Client: The target is a dienelactone hydrolase domain-containing protein from a Gammaproteobacteria bacterium: MSRHCMIPGPAGNLEAMIDDSNEGSWVIFCHPHPLYGGSMFDAVLDTVEKAVAPLNLSTLRFNFRGVGSSDGEHDHGDGEVNDLVSVVEWLRQAKSPSAVSVAGYSFGSVVASRGVANCNTVSPVVLIAPPTSSMTLANDLMVPVRVIVGDADPFVDLPKLRQWQQHQHDAKIVTIPGADHFFGDQHQALQSATSAIFSEAPRL

The starting design is a 74-residue minibinder: SMTDEDRRYRVKVQKKQLRRGLRRAPKRVRDYKRKRRELGGSRHEKRQLDKDFKRFYQQALPQAARVLKSILAQ

Structure prediction before any mutation:
Amino acid sequence: MSRHCMIPGPAGNLEAMIDDSNEGSWVIFCHPHPLYGGSMFDAVLDTVEKAVAPLNLSTLRFNFRGVGSSDGEHDHGDGEVNDLVSVVEWLRQAKSPSAVSVAGYSFGSVVASRGVANCNTVSPVVLIAPPTSSMTLANDLMVPVRVIVGDADPFVDLPKLRQWQQHQHDAKIVTIPGADHFFGDQHQALQSATSAIFSEAPRL
Amino acid sequence: SMTDEDRRYRVKVQKKQLRRGLRRAPKRVRDYKRKRRELGGSRHEKRQLDKDFKRFYQQALPQAARVLKSILAQ
């Protein structure tokens, strides 16, 4: 059963939806571009939630600054990193989780990569369709990183992503044949890839 | 599963964010056209501007359509 709550953030309160499964392992979701319809209610995030529900993972979705009822204004990634860090810290205090993961989609994957560089206890970090043709992922990540991309996604520069992969401690890339940036009719493949990632996680 | 109140709130947020994105699209087109005219004969800079605008266009419109489809499925 999802519950609405407000989490203190650096630009004011952040709106969240929490589904506590009793198990103690949590996934925090980072939503896509807020300026083109993106919010914590994104269909890709719904598919990620479906993938983790059979694994008894609790979930936290939140709206970045300036989205929904969240305070502040969109900050093009910089402030949103601090929003994510605040949410991770709140979750640790409020739920005492045994494990915390972060899953980010598109814009949210870039925020997730940058936020976990400062949160060394997050494992794994799941980056879905990171737009490497126009944005830069954080480097030198020491936590397990799992990337899901479509091979038909024009916003993912695959050579750049594979070069980035070589500089991370433990990064793996899953490519979904035929999938674009939105995973169109490939949401079942997205769900399966996500489920496999979270099933392999050492802390889950 | 969501309550009816949660579904209504979801739609409210999705509509708000969709309107923000769609409102910005006409300005983005106008800014692109203006900047392209201002570049004069610079082929390299025009090609880069065209690539950037194509990326935005290809992301923004399908994203908006995807959100609208989600709203209509509620």
């Amino acid at each position: 059963m999802s519950r609405h709550c407000m989490i203190p953030g650096p630009a004011g309160n952040l709106e969240a939806m929490i589904d506590d499964s009793n198990e103690g392992s949590w996934v925090i979701f980072c939503h896509p571009h807020p300026l083109y319809g993106g919010s914590m209610f994104d269909a890709v995030l719904d598919t990620v939630e479906k993938a983790v529900a059979p694994l008894n993972l609790s979930t936290l979705r939140f709206n970045f600054r300036g989205v929904g009822s969240s305070d502040g204004e969109h900050d093009h990634g910089d402030g949103e990193v601090n929003d994510l860090v605040s949410v991770v810290e709140w979750l640790r205090q409020a739920k005492s989780p045994s494990a915390v993961s972060v899953a980010g989609y598109s814009f949210g994957s870039v925020v997730a990569s940058r936020g976990v560089a400062n949160c060394n206890t997050v494992s794994p970090v799941v980056l879905i369709a990171p737009p490497t043709s126009s944005m830069t992922l954080a480097n030198d990540l020491m936590v397990p990183v799992r990337v899901i991309v479509g091979d038909a996604d024009p916003f993912v520069d695959l050579p750049k992503l594979r070069q980035w992969q070589q500089h991370q401690h433990d990064a793996k890339i899953v490519t979904i044949p035929g999938a674009d940036h939105f995973f169109g009719d490939q949401h079942q493949a997205l769900q399966s890839a996500t489920s496999a990632i979270f099933s392999e996680a050492p802390r889950l | 599963s969501m309550t009816d109140e949660d579904r209504r709130y979801r739609v409210k947020v999705q509509k708000k964010q969709l309107r923000r994105g769609l409102r910005r699209a006409p300005k983005r087109v106008r800014d692109y056209k203006r900047k392209r005219r201002e570049l004069g004969g610079s082929r390299h800079e025009k090609r880069q501007l065209d690539k950037d605008f194509k990326r935005f266009y290809q992301q923004a419109l399908p994203q908006a359509a995807r959100v609208l489809k989600s709203i209509l499925a509620q």

Where do they meet?

Consultant: The binder's first helix lies along the target's Phe41 and the loop from Gly66 to Gly68. Its second faces target Tyr36, Phe155 and Phe182. All structures and binding changes here come from computer predictions, with no laboratory measurement.

Client: What does Q14F do in the first helix?

Consultant: It is expected to reduce affinity sharply. Binder Gln14 rests against target Phe41 and hydrogen-bonds to its backbone. A phenyl ring cannot make that bond, but the variant has no reliable placement, so the cause is uncertain.

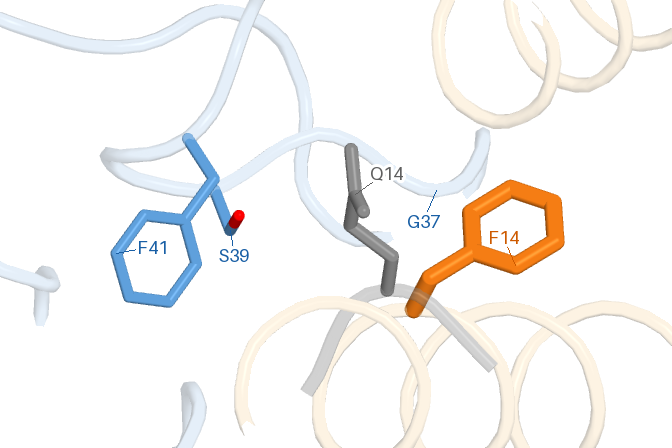
Q14F beside target Gly37, Ser39 and Phe41, with the old side chain gray, the new one orange and target residues blue. Dashes in these pictures mark polar contacts in a single prediction; the discussion ignores those that don't recur across predictions.

Client: And K16Y, on the same helix?

Consultant: This variant scores below the parent, meaning the best design so far. Binder Lys16 donates a hydrogen bond to the backbone of target Gly68. With tyrosine the docking becomes uncertain, perhaps because the ring fits poorly beside that loop.

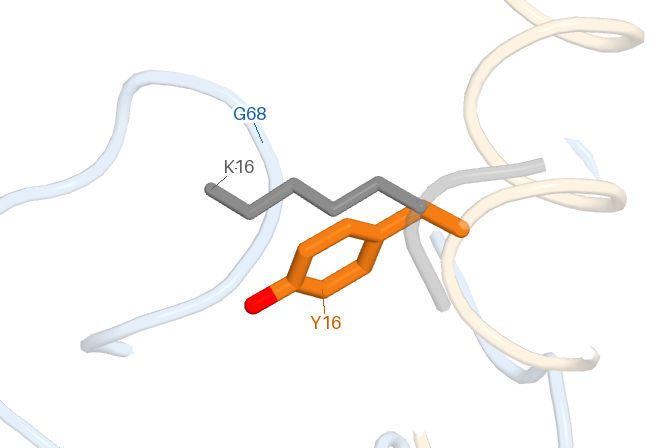
K16Y overlaid on the parent's pose, near target Gly68.

Client: What about P62G in the second helix?

Consultant: The modelled interface improves greatly, and this becomes the parent. Binder Pro62 leans on target Phe182, which glycine only grazes. However, binder Arg55 and Gln58 now reach target Ser133 and Phe155, respectively, and binder Gln59 hydrogen-bonds to target His181. Removing proline may let the helix settle better.

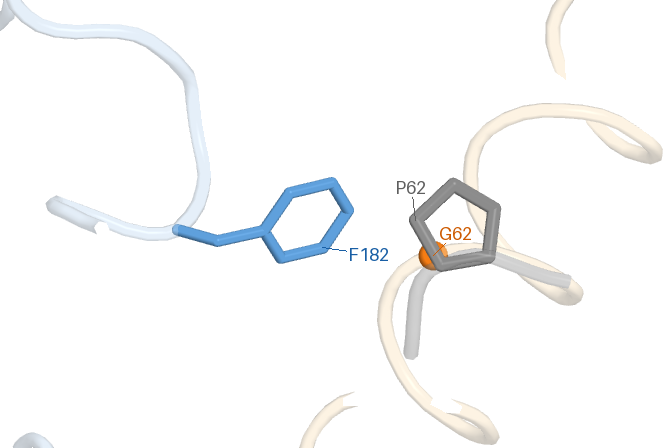
P62G next to target Phe182.

Client: How does nearby A60L fare?

Consultant: It is predicted to be very damaging. Binder Ala60 sits against target Tyr36, and with leucine the binder cannot be placed with confidence. There is probably room for only a small side chain.

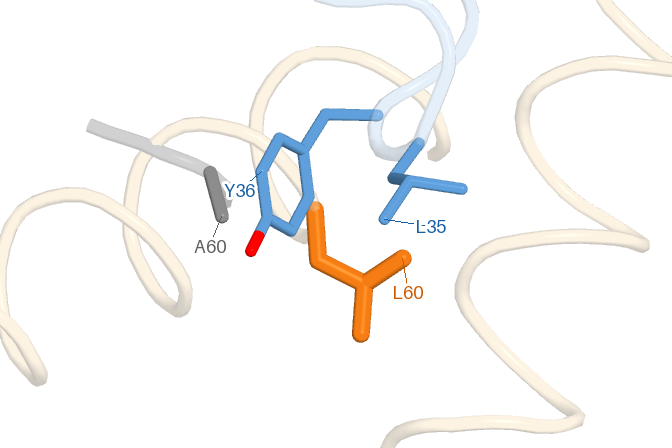
A60L overlaid on the parent's pose, with target Leu35 and Tyr36.

Client: What happens with Q17N in the first helix?

Consultant: It scores far below the parent. Binder Gln17 hydrogen-bonds to the target backbone at Pro34 and Gly68 and touches Gly37 and Val67. Asparagine keeps only the Gly37 contact, likely because its amide, on a side chain one carbon shorter, falls short.

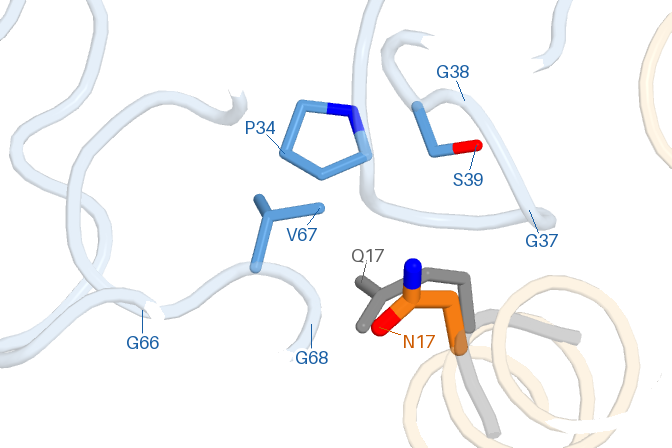
Q17N among target Pro34, Gly37, Val67 and Gly68.

Client: And R10P, earlier in that helix?

Consultant: A large loss of affinity is expected. Binder Arg10 forms a salt bridge with target Asp46 and contacts target Phe41, including a backbone hydrogen bond. The variant has no dependable binding geometry. Proline removes the charge and may also distort the helix.

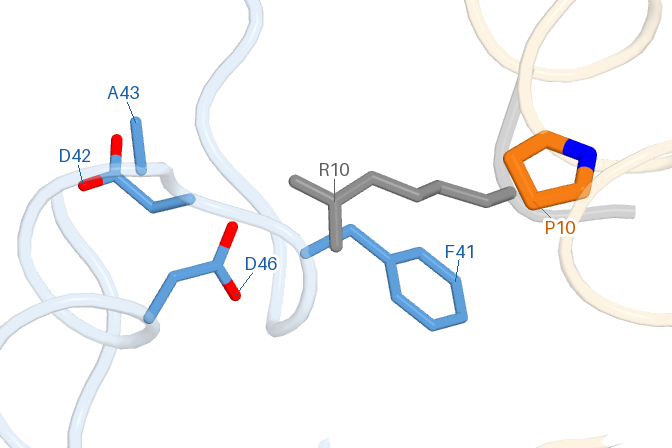
R10P overlaid on the parent's pose, near target Phe41 and Asp46.

Client: What does R66Q do in the second helix?

Consultant: It is expected to enhance affinity and is carried forward. Binder Arg66 pairs with target Asp42 and touches target Tyr105 and Phe182. Glutamine retains only Phe182, while binder Ala64 gains a hydrogen bond to target Tyr36, backbone to backbone. Better seating of the helix may outweigh the lost salt bridge.

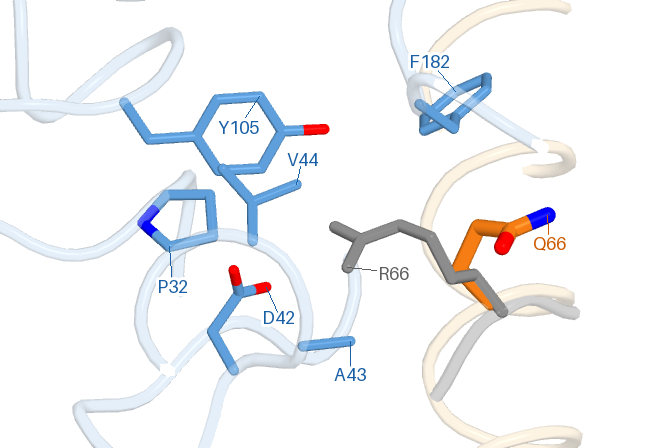
R66Q with target Asp42, Tyr105 and Phe182.

Client: And Q59S on that helix?

Consultant: The modelled interface deteriorates badly. Binder Gln59 lies against target Tyr36 and Phe155 and hydrogen-bonds to target Ser106 and His181. Serine, apparently too short, keeps only Phe155. Despite some new contacts elsewhere, the binder also loses its bonds to the target backbone at Gly68 and, from its own Ala64, at Tyr36.

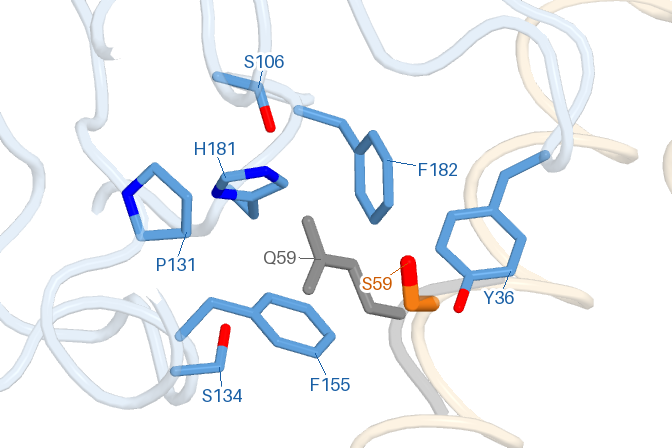
Q59S among target Tyr36, Ser106, Phe155 and His181.

Client: How about R10Y?

Consultant: This mutation is predicted to be severely damaging, and it leaves the binder's placement unresolved. Tyrosine suits a helix better than proline does, yet neither can replace the salt bridge from binder Arg10 to target Asp46, which suggests that the charge matters.

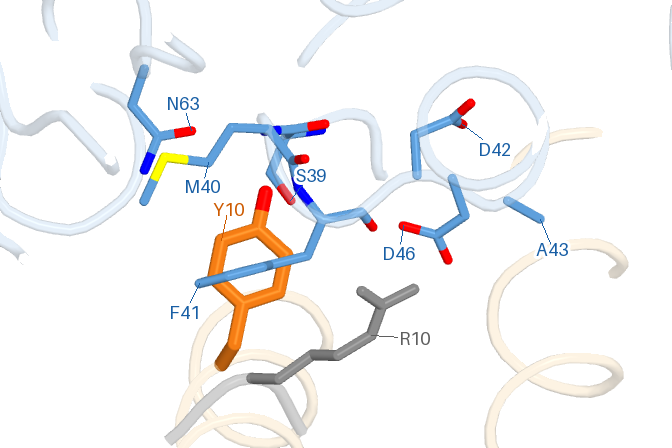
R10Y overlaid on the parent's pose, beside target Phe41 and Asp46.

Client: What if Y9N and A64Y come together, one on each helix?

Consultant: The pair scores far below the parent. Binder Tyr9 hydrogen-bonds to target Glu15 and Ser69 and rests on target Phe41, while binder Ala64 meets the backbone of target Tyr36. The variant gives no trustworthy arrangement. Lost reach at position 9 or crowding at 64 could each be responsible.

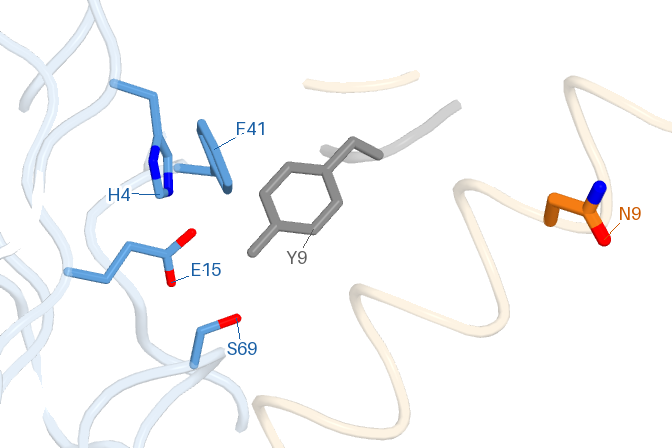
Y9N overlaid on the parent's pose, with target Glu15, Phe41 and Ser69.

Client: What does Q14M do?

Consultant: It is predicted to be tolerated, with no clear gain, so the parent stays. Methionine only brushes target Ser39 and Phe41, giving up glutamine's bond to the Phe41 backbone. Binder Arg10 now bonds there and may compensate. Phenylalanine's trouble at position 14 may therefore be its rigid bulk.

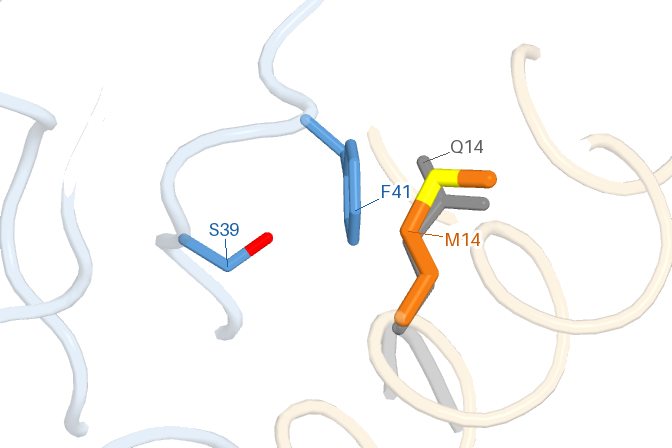
Q14M beside target Ser39 and Phe41.

Client: And K16S?

Consultant: It scores about level with the parent and is not kept. Serine makes no lasting target contact, and binder positions 16 and 17 both lose their bonds to target Gly68. Those bonds seem dispensable, pointing again to bulk as the problem with K16Y.

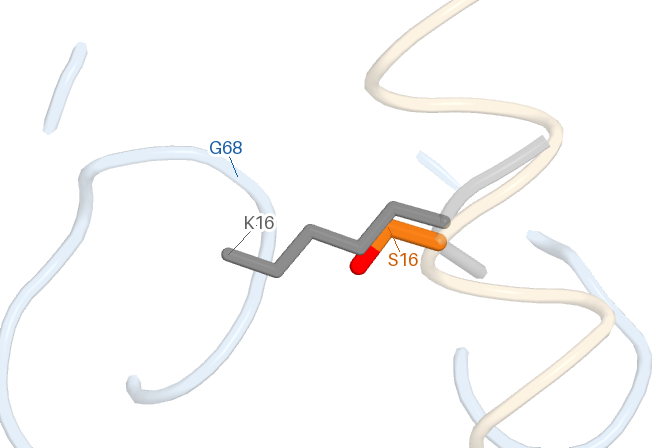
K16S near target Gly68.

Client: What about Q17I with Q59L?

Consultant: Together they are expected to reduce affinity. Binder Ile17 touches target Pro34, Gly37, Ser39 and Val67, and binder Leu59 nestles among target Tyr36, Phe155, His181 and Phe182. Both glutamines' hydrogen bonds disappear. Broader nonpolar contact seems an inadequate replacement, though neither mutation can be blamed alone.

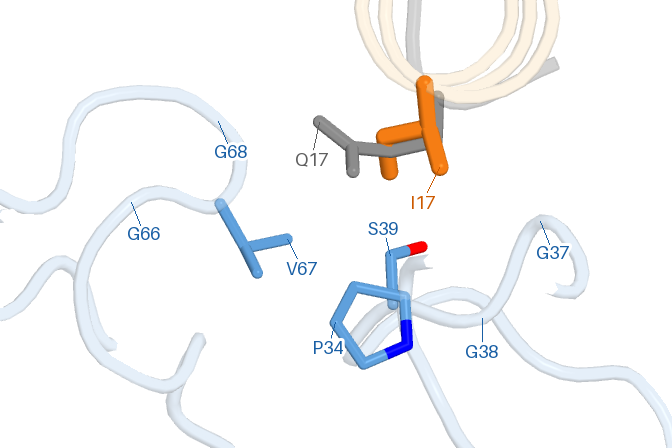
Q17I among target Pro34, Gly37, Ser39 and Val67.

Client: How do R24H in the first helix and F56D in the second fare together?

Consultant: They are predicted to be advantageous, and both join the parent. Binder His24 keeps arginine's contact with target Leu35. Binder Asp56 hydrogen-bonds to target Tyr36, where phenylalanine simply lay against it. A carboxylate is a good partner for a tyrosine hydroxyl, but the two mutations' contributions cannot be separated.

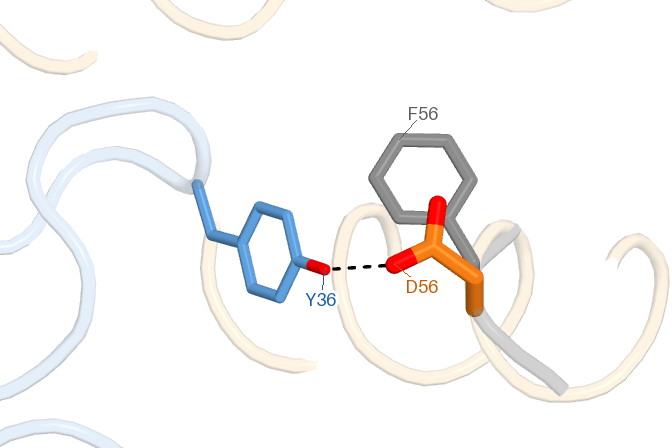
F56D next to target Tyr36.

Client: And Q17Y?

Consultant: The modelled interface deteriorates sharply. Tyrosine still touches target Gly37 and Val67, but bonds to the target backbone at Gly66 and Gly68, whereas this parent's glutamine bonds at Pro34 and Gly38. Binder Lys16, Asp56 and Gln63 also lose contacts, so the ring may displace both helices.

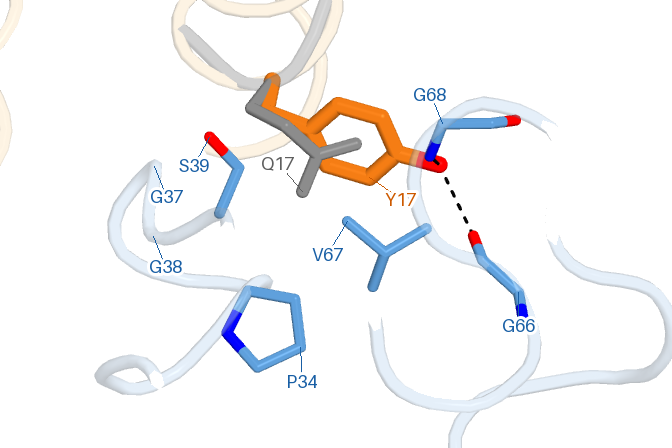
Q17Y with target Pro34, Gly38, Gly66 and Gly68.

Client: What does R20Y do, a turn further along?

Consultant: Predicted affinity is essentially unchanged, so arginine stays. Binder Arg20 touches target Leu35 and bonds to the backbone of target Gly66. Tyrosine lies against target Pro34, Leu35 and His74. That wider contact may offset the hydrogen bonds lost here and at binder Gln17 and Asp56.

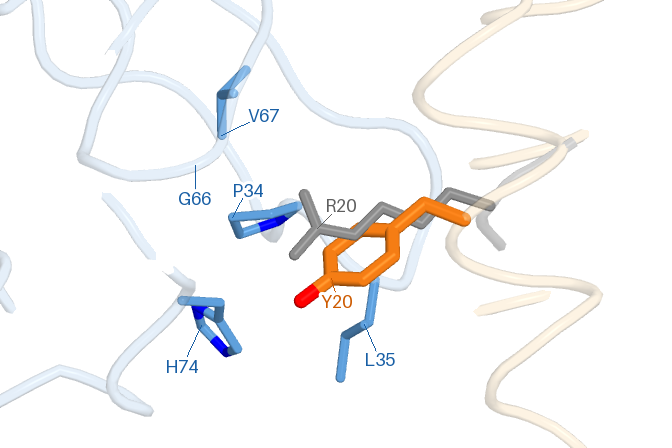
R20Y among target Pro34, Leu35, Gly66 and His74.

Client: And R28M, also in the first helix?

Consultant: It scores above the parent and is kept. Methionine contacts target Tyr36 as arginine does, and an uncharged chain may suit that ring better. Binder His24 now reaches Tyr36 too, binder Arg55 gains target Ser134, and binder Arg20 shifts from target Leu35 to Pro34. Binder Asp56 loses its hydrogen bond, which thus appears inessential.

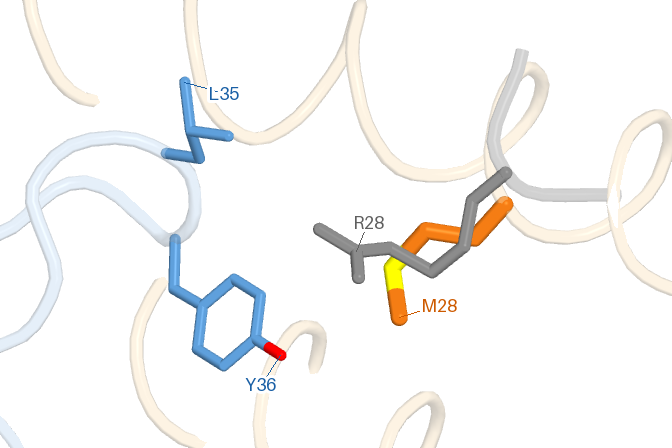
R28M beside target Leu35 and Tyr36.

Client: Which design is best overall?

Consultant: The one carrying R24H, R28M, F56D, P62G and R66Q, which scores far above the start and has a confidently predicted interface: SMTDEDRRYRVKVQKKQLRRGLRHAPKMVRDYKRKRRELGGSRHEKRQLDKDFKRDYQQALGQAAQVLKSILAQ

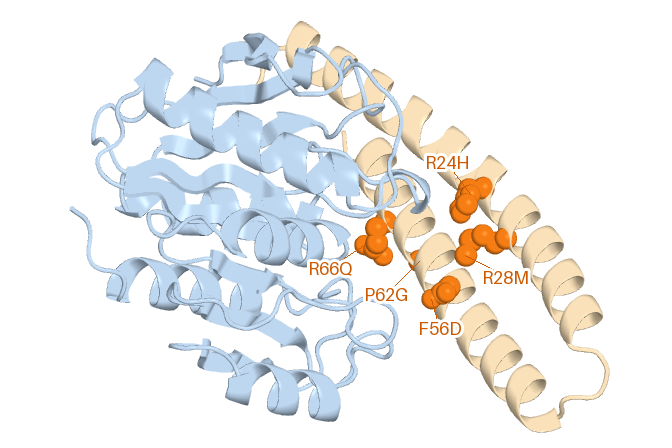
The final complex, with the target pale blue, the binder pale orange and side chains that differ from the start as orange spheres.

Client: So what does this target want from a binder?

Consultant: On the first helix, the predictions favor binder Tyr9, Arg10, Val13 and Gln14 around target Phe41, with the positive charge at 10 facing target Asp46. Binder position 17 does best as glutamine, whose amide reaches the target backbone. Methionine at 14, serine at 16 and tyrosine at 20 are tolerated.

Around target Tyr36, they favor binder His24, an uncharged Met28 and a small Ala60, with binder Ala64 supplying a backbone bond. Binder Gln59 offers a long polar side chain that lies against target Phe155 and reaches target Ser106. Beside target Phe182, the binder does better with glycine than proline at 62, and with glutamine than arginine at 66.

The binder changes they disfavor are proline at 10 or 62, aromatic rings at 10, 14, 16 or 17, extra bulk at 60, and shortening the glutamines at 17 and 59 or making both nonpolar.